# Side-chain changes in a nanobody directed at a Winogradskyella protein

The target was the secretion system C-terminal sorting domain-containing protein of Winogradskyella psychrotolerans.

Target sequence: MNIYPNPVSDNLFISKPNSEVLDVVLYDIYGNSVLQQKTIGESVDVSILTEGIYFIEISSENGRRIQKIIKA

Starting nanobody sequence: QVQLVESGGGLVQAGGSLRLSCAASRSNFRVIYMGWYRQAPGKQRELVADINLVGKTHYADSVKGRFTIARDNAKNTAYLQMNSLKPEDTAVYYCNATFINPNAFPLWGQGTQVTVSS

A model of the two together, with the target as the first chain:
């Protein structure tokens, strides 16, 4: 599973080997959730977020992952 | 430095209840996951329950409906309410905390013995 681009301007894309439903949460550096969504699609619209560092949590029944994201 | 302070274990008869708590000390990074794993003698450590920063929970099938996990983000503290305890729940319960920064090592508590007598 790949998450790109990083840095990101408008849309984060999630490349994965299957089409499972993902729970997505973006957190700011203080741990506040700034975006929550479920997706089967490949993208998350982050255009409304201010520039800075965020952490994306992606989870499904098969596992979970956290990655640092730089919003440009 | 960050430490986990665990409490709440002990001996209880089957059908009884216990409440575990786990508090993480001050940190520069937010703890994203708090939860418990357990290990019985001769068995592998298994996830019991955990909870993320927005309150999403996961439970092992063996404890669903009997155990409830909650957290107080202001206190960096998680609670595990264990109801309808069975002898099979006897184990050492380890608090675990995972930081939001993926490069930080997770923290483990020292473990709390829970013993359920028949």
């Amino acid at each position: 599973m790949n998450i790109y681009p990083n840095p990101v301007s408008d849309n984060l894309f999630i490349s994965k080997p299957n089409s499972e439903v993902l729970d997505v949460v973006l957190y700011d550096i203080y741990g506040n959730s700034v975006l929550q969504q479920k997706t089967i699609g490949e993208s998350v619209d982050v255009s409304i977020l201010t520039e800075g560092i965020y952490f994306i949590e992606i989870s499904s029944e098969n596992g979970r992952r956290i990655q640092k994201i730089i919003k440009a | 430095q960050v430490q986990l302070v665990e409490s709440g274990g002990g001996l209880v008869q089957a059908g009884g209840s216990l409440r575990l708590s786990c508090a993480a000390s001050r940190s520069n990074f937010r703890v994203i996951y708090m939860g418990w794993y357990r290990q019985a003698p001769g068995k592998q450590r298994e996830l019991v329950a955990d909870i993320n920063l927005v309150g999403k929970t996961h439970y092992a099938d063996s404890v669903k409906g009997r155990f409830t996990i909650a957290r107080d983000n202001a206190k960096n503290t998680a609670y595990l309410q264990m109801n309808s305890l069975k002898p099979e729940d006897t184990a050492v319960y380890y608090c675990n905390a995972t930081f939001i920064n993926p490069n930080a090592f997770p923290l483990w508590g020292q473990g709390t013995q829970v013993t359920v007598s028949s």

All structures and outcomes described here were predicted by computation, and none was measured.

Step 1. When P102I was modeled in CDR3, the complex was about as stable as with the parent sequence, the best design up to that point. Pro102 had only grazed target Phe55, and isoleucine found no lasting partner. Proline was retained.

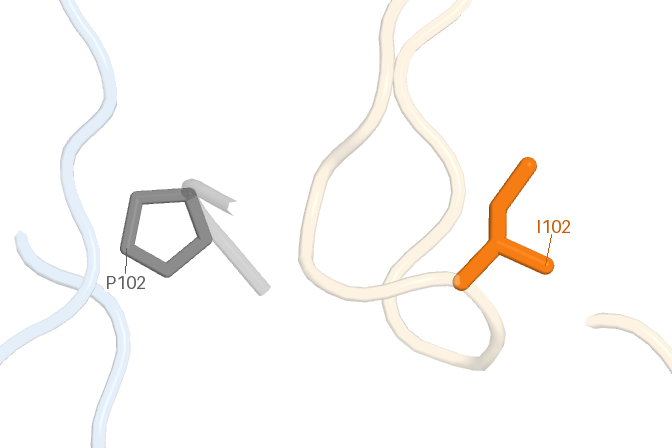
P102I is shown with the old binder laid onto the new pose, the old side chain gray and the new orange, and no target residue (blue elsewhere) near enough to draw. Here and below, any dashes link polar atoms that lie close in one sampled model; the description keeps to bonds found in a majority of the models.

Step 2. D50T in CDR2 yielded a binder predicted to grip less firmly than the parent sequence. Asp50 had formed a salt bridge with target Arg64, which neutral threonine could not reproduce, and the variant could not be placed reliably on the target. Aspartate stayed.

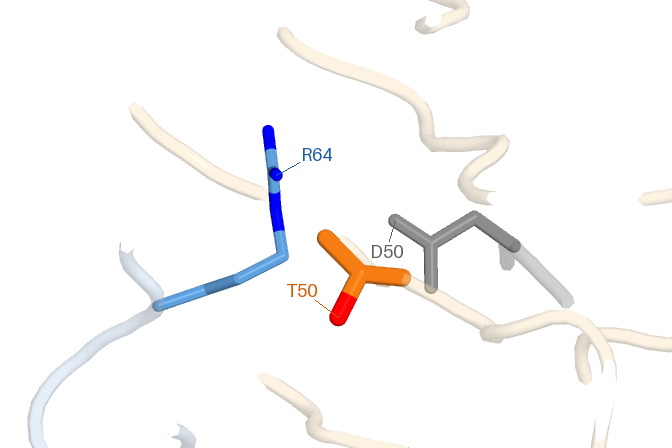
D50T is shown with target Arg64.

Step 3. F29Y in CDR1 made for a better predicted binder and was carried forward. Neither ring touched the target steadily, so the benefit was probably indirect. Binder Arg30 gained a hydrogen bond to target Asn32, and binder Ile100 settled against target Gly31.

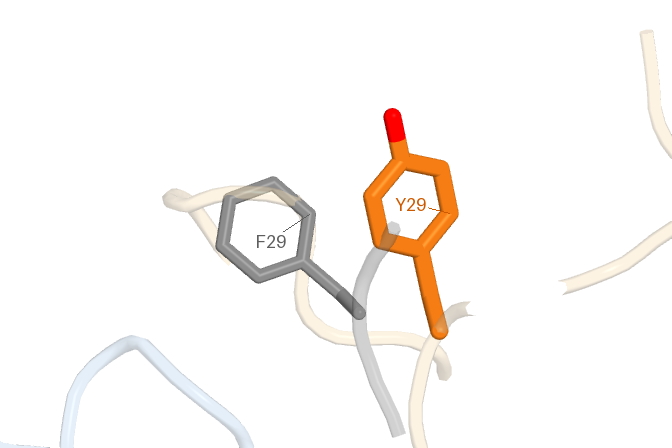
F29Y is shown with the old binder laid onto the new pose and no target residue within drawing range.

Step 4. The K56N variant was predicted to bind more strongly than the parent sequence and replaced it. In CDR2, Lys56 had made a salt bridge to target Asp23 and a backbone hydrogen bond with target Arg64, but lay near target Lys38. Asparagine simply rested against Asp23. Relief of the repulsion between lysines may have outweighed the lost bonds.

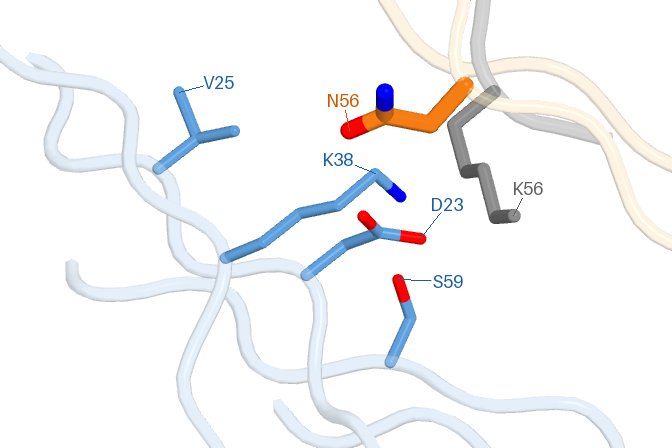
K56N is shown with target Asp23, Val25, Lys38 and Ser59.

Step 5. Relative to the parent sequence, H58I with P102L lowered predicted affinity, and neither was kept. In CDR2, His58 had lain against target Ser59, Ser60 and Glu61, whereas isoleucine met Gly63 and Arg64. In CDR3, leucine lost the contact that proline now made with target Ile29. This step alone could not apportion the cost.

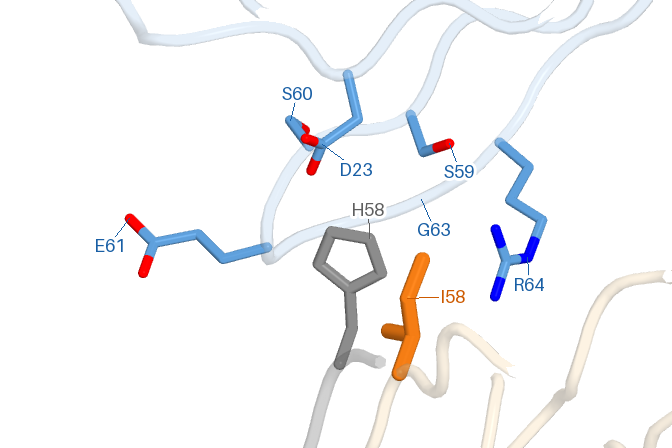
H58I is shown with target Ser59, Ser60, Glu61, Gly63 and Arg64.

Step 6. When I32L and N52G were modeled together, the complex was greatly destabilized, and both were discarded. Ile32 in CDR1 had leaned on target Tyr27, and Asn52 in CDR2 had hydrogen-bonded to target Glu57. The variant had no dependable binding position. Altered hydrophobic shape, loss of the amide, or both could have been responsible.

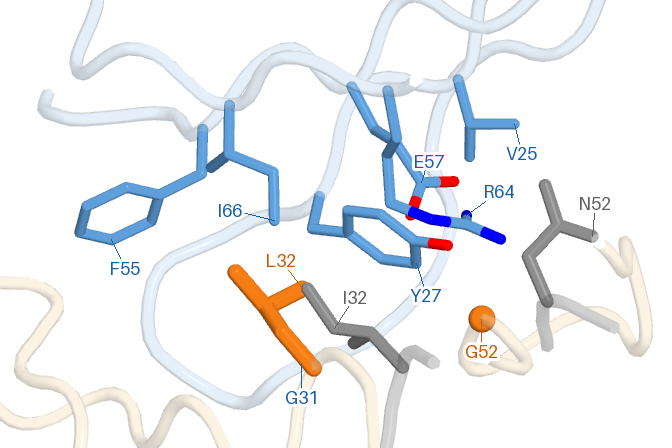
I32L and N52G are shown with target residues including Tyr27, Glu57, Arg64 and Ile66.

Step 7. H58I alone yielded a binder expected to grip less firmly, so the parent sequence stood. Isoleucine again left target Ser59, Ser60 and Glu61 for Gly63 and Arg64, while binder Val54 and Asn56 lost touch with target Val25 and Asp23, respectively. Histidine apparently suited that polar stretch better in this background, which could also account for step 5.

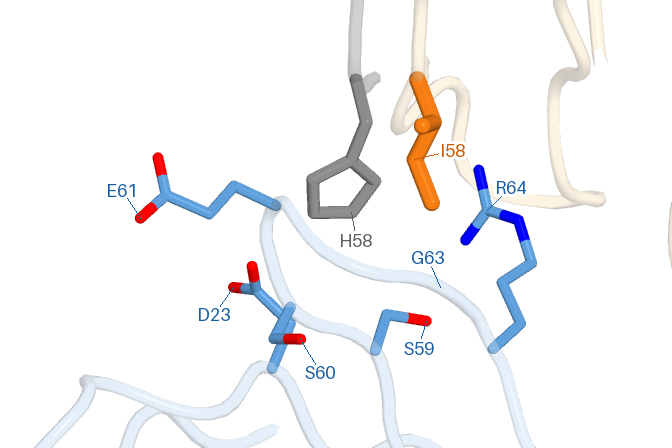
H58I is shown with target Asp23, Ser59, Ser60, Glu61, Gly63 and Arg64.

Step 8. N56R with T98D made for a worse predicted binder and was dropped. Arg56 added a salt bridge to target Asp23 and a hydrogen bond to target Ser59. In CDR3, Asp98 formed a salt bridge with target Arg64, which threonine had only brushed. These gains did not explain the decline, although binder Arg30 lost its bond to target Asn32 and binder Ala104 left target Phe55.

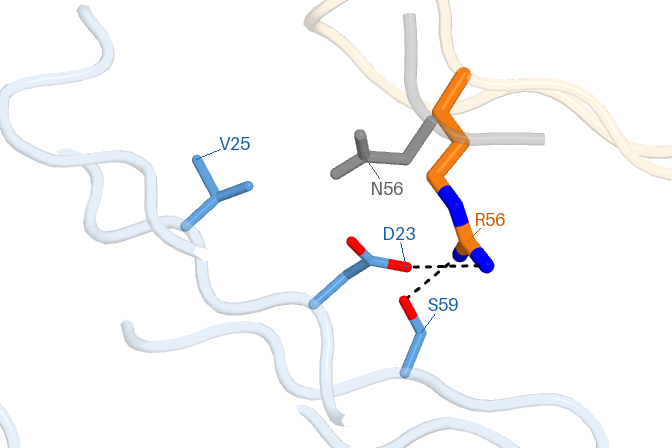
N56R is shown with target Asp23, Val25 and Ser59.

Step 9. The variant combining N101G and P102L in CDR3 was predicted to bind more strongly and became the parent sequence. Asn101 had lacked a steady partner, and glycine lightly touched target Ile29 and Phe55. Leu102 exchanged proline's contact with Ile29 for a backbone hydrogen bond to target Lys68. A freer loop may have allowed this fit, but neither change could be credited alone.

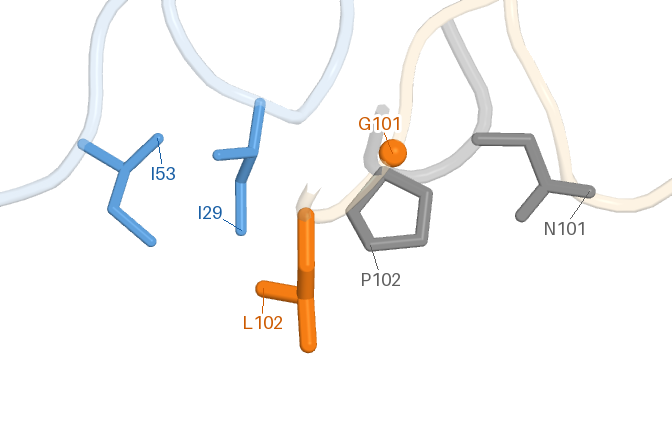
N101G and P102L are shown with target Ile29 and Ile53.

Step 10. With the parent sequence as the baseline, V54E in CDR2 lowered predicted affinity and was rejected. Glutamate preserved valine's contacts with target Val25 and Gln36 and added a hydrogen bond to the latter. That bond perhaps failed to repay the cost of drawing a charge out of water beside a hydrophobic residue.

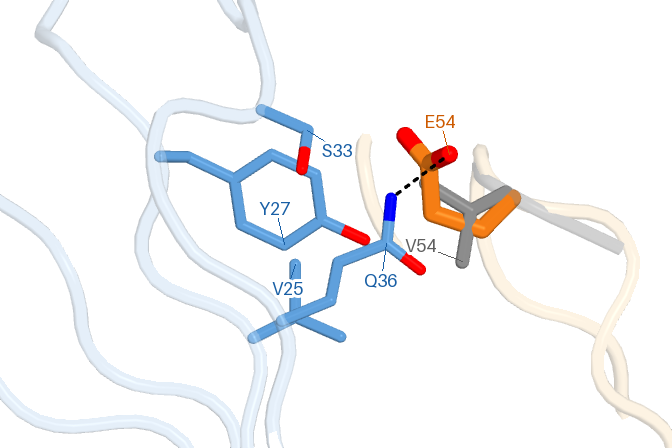
V54E is shown with target Val25, Tyr27, Ser33 and Gln36.

Step 11. When A104F was modeled in CDR3, the stability of the complex was essentially unaffected. Alanine already touched target Phe55, and phenylalanine also reached target Ile66 and Gln67. The wider contact brought no evident benefit, and alanine remained.

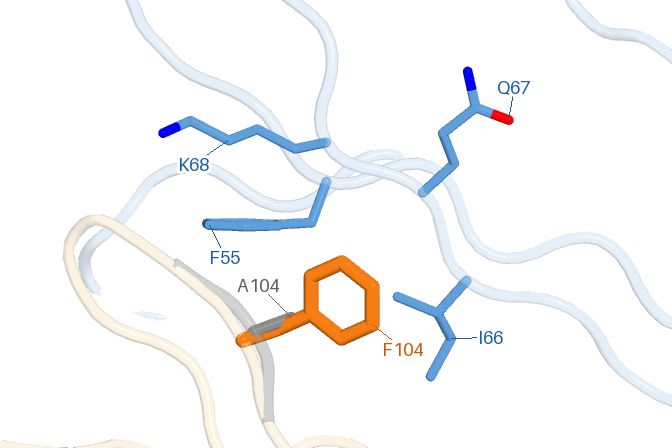
A104F is shown with target Phe55, Ile66, Gln67 and Lys68.

Step 12. N52R with L102F yielded a binder predicted to grip far less firmly, and the pair was set aside. Arg52 replaced asparagine's hydrogen bond to target Glu57 with a salt bridge and bonded to target Ser59, but brought positive charge close to target Arg64. Binder Asp50 lost its salt bridge to Arg64, and binder Leu53 left target Tyr27 and Gly31. Phe102 kept the backbone bond to target Lys68 and touched target Ile29, making arginine the likelier, though unproven, cause.

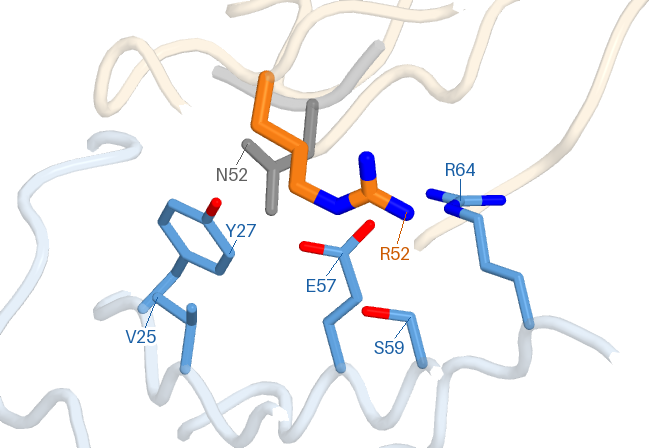
N52R is shown with target Tyr27, Glu57, Ser59 and Arg64.

Step 13. T57I with H58I in CDR2 made for a better predicted binder, and both were carried forward. Ile57 grazed target Arg64, whereas threonine had made no lasting contact. Ile58 traded histidine's hydrogen bonds to target Ser60 and Arg64 for packing against Gly63 and Arg64. Binder Asp50 added a backbone hydrogen bond with Arg64, and binder Tyr33 reached target Glu57. Since H58I alone had been unfavorable, its effect seemed to depend on Ile57, the intervening CDR3 changes, or both.

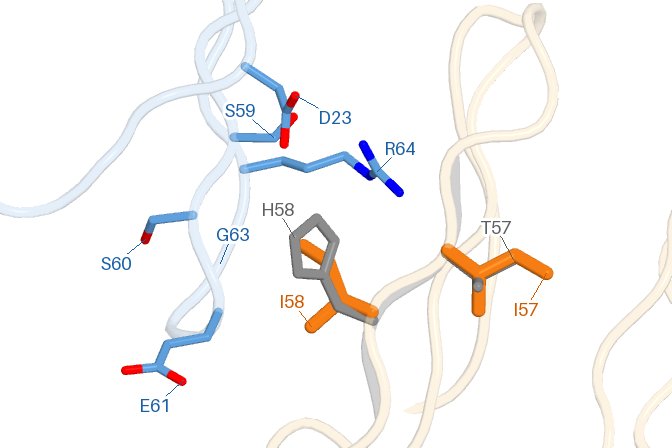
T57I and H58I are shown with target residues including Ser60, Gly63 and Arg64.

Step 14. The G101Y variant was predicted to bind less strongly than the parent sequence and was not kept. Tyrosine lay against target Tyr30, replacing glycine's faint contacts with target Ile29 and Phe55, but binder Leu102 and Asn103 both lost hydrogen bonds to target Lys68. The ring probably altered the path of CDR3.

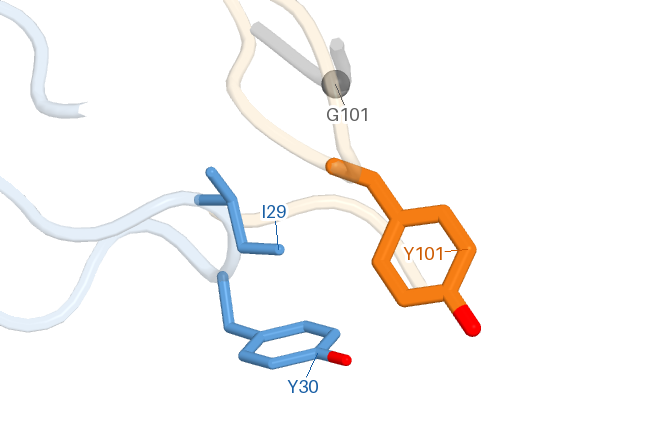
G101Y is shown with target Ile29 and Tyr30.

Step 15. Against the same baseline, G101R sharply lowered predicted affinity, and glycine stayed. Arginine merely skimmed target Ile29, while the backbone hydrogen bonds from binder Leu102 to target Lys68 and from binder Asp50 to target Arg64 disappeared. Two dissimilar large residues had cost the same Lys68 bond, suggesting that the loop relied on glycine's small size or flexibility.

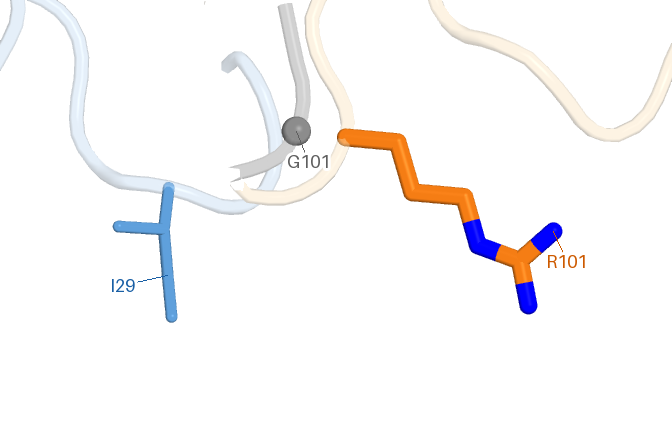
G101R is shown with target Ile29.

Step 16. When D50M was modeled, the complex was greatly destabilized, and aspartate was retained. Methionine still touched target Arg64 but made neither the salt bridge nor the backbone hydrogen bond. Binder Asn52 lost its packing against that arginine, and binder Asn56 its backbone bond to it. Together with D50T, this suggested that the carboxylate anchored CDR2.

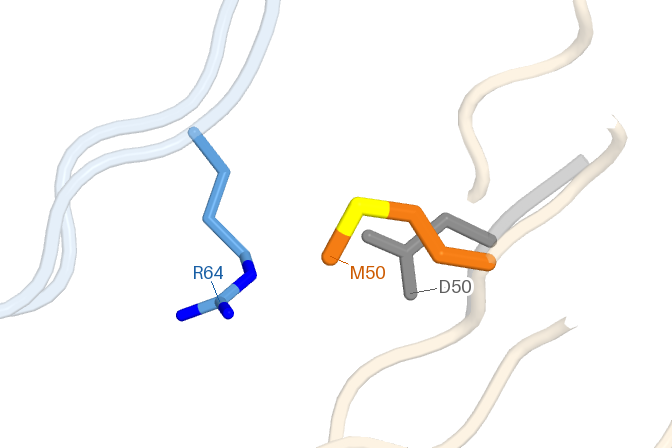
D50M is shown with target Arg64.

The best design came from step 13 and carried F29Y, K56N, T57I, H58I, N101G and P102L. It was predicted to bind far better than the starting nanobody, although confidence in its modeled interface was moderate.

Final sequence: QVQLVESGGGLVQAGGSLRLSCAASRSNYRVIYMGWYRQAPGKQRELVADINLVGNIIYADSVKGRFTIARDNAKNTAYLQMNSLKPEDTAVYYCNATFIGLNAFPLWGQGTQVTVSS

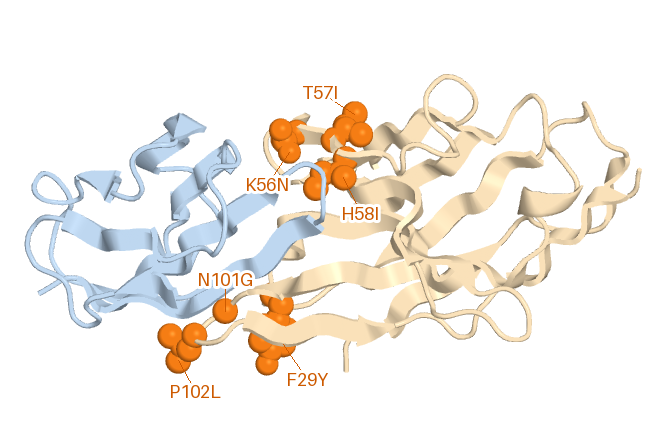
The whole final complex is shown with the target pale blue, the binder pale orange and the changed side chains as orange spheres.

The predictions favored a binder organized around target Arg64 and Glu57. Binder Asp50 supplied a negative charge for Arg64, while the neutral amides of Asn52 and Asn56 hydrogen-bonded to Glu57 and Arg64, respectively. Binder Tyr33 and Ile58 packed around the arginine, although Ile58 was favored only alongside Ile57 and the altered CDR3.

Nonpolar side chains carried much of the remaining contact: binder Ile32 and Leu53 on target Tyr27, binder Val54 on target Gln36, and binder Ile100 and Ala104 on target Phe55. The predictions also favored binder Tyr29, apparently indirectly, and Gly101 with Leu102 in a loop that hydrogen-bonded to target Lys68.

They disfavored removing the binder's charge at position 50, glutamate at 54, bulky residues at 101, and lysine at 56. Arginine at 52 or 56 and glycine at 52 also fared poorly, though each was tested only in a pair. An added salt bridge or hydrogen bond was no assurance of stronger predicted binding, particularly near a like charge or where existing contacts were lost.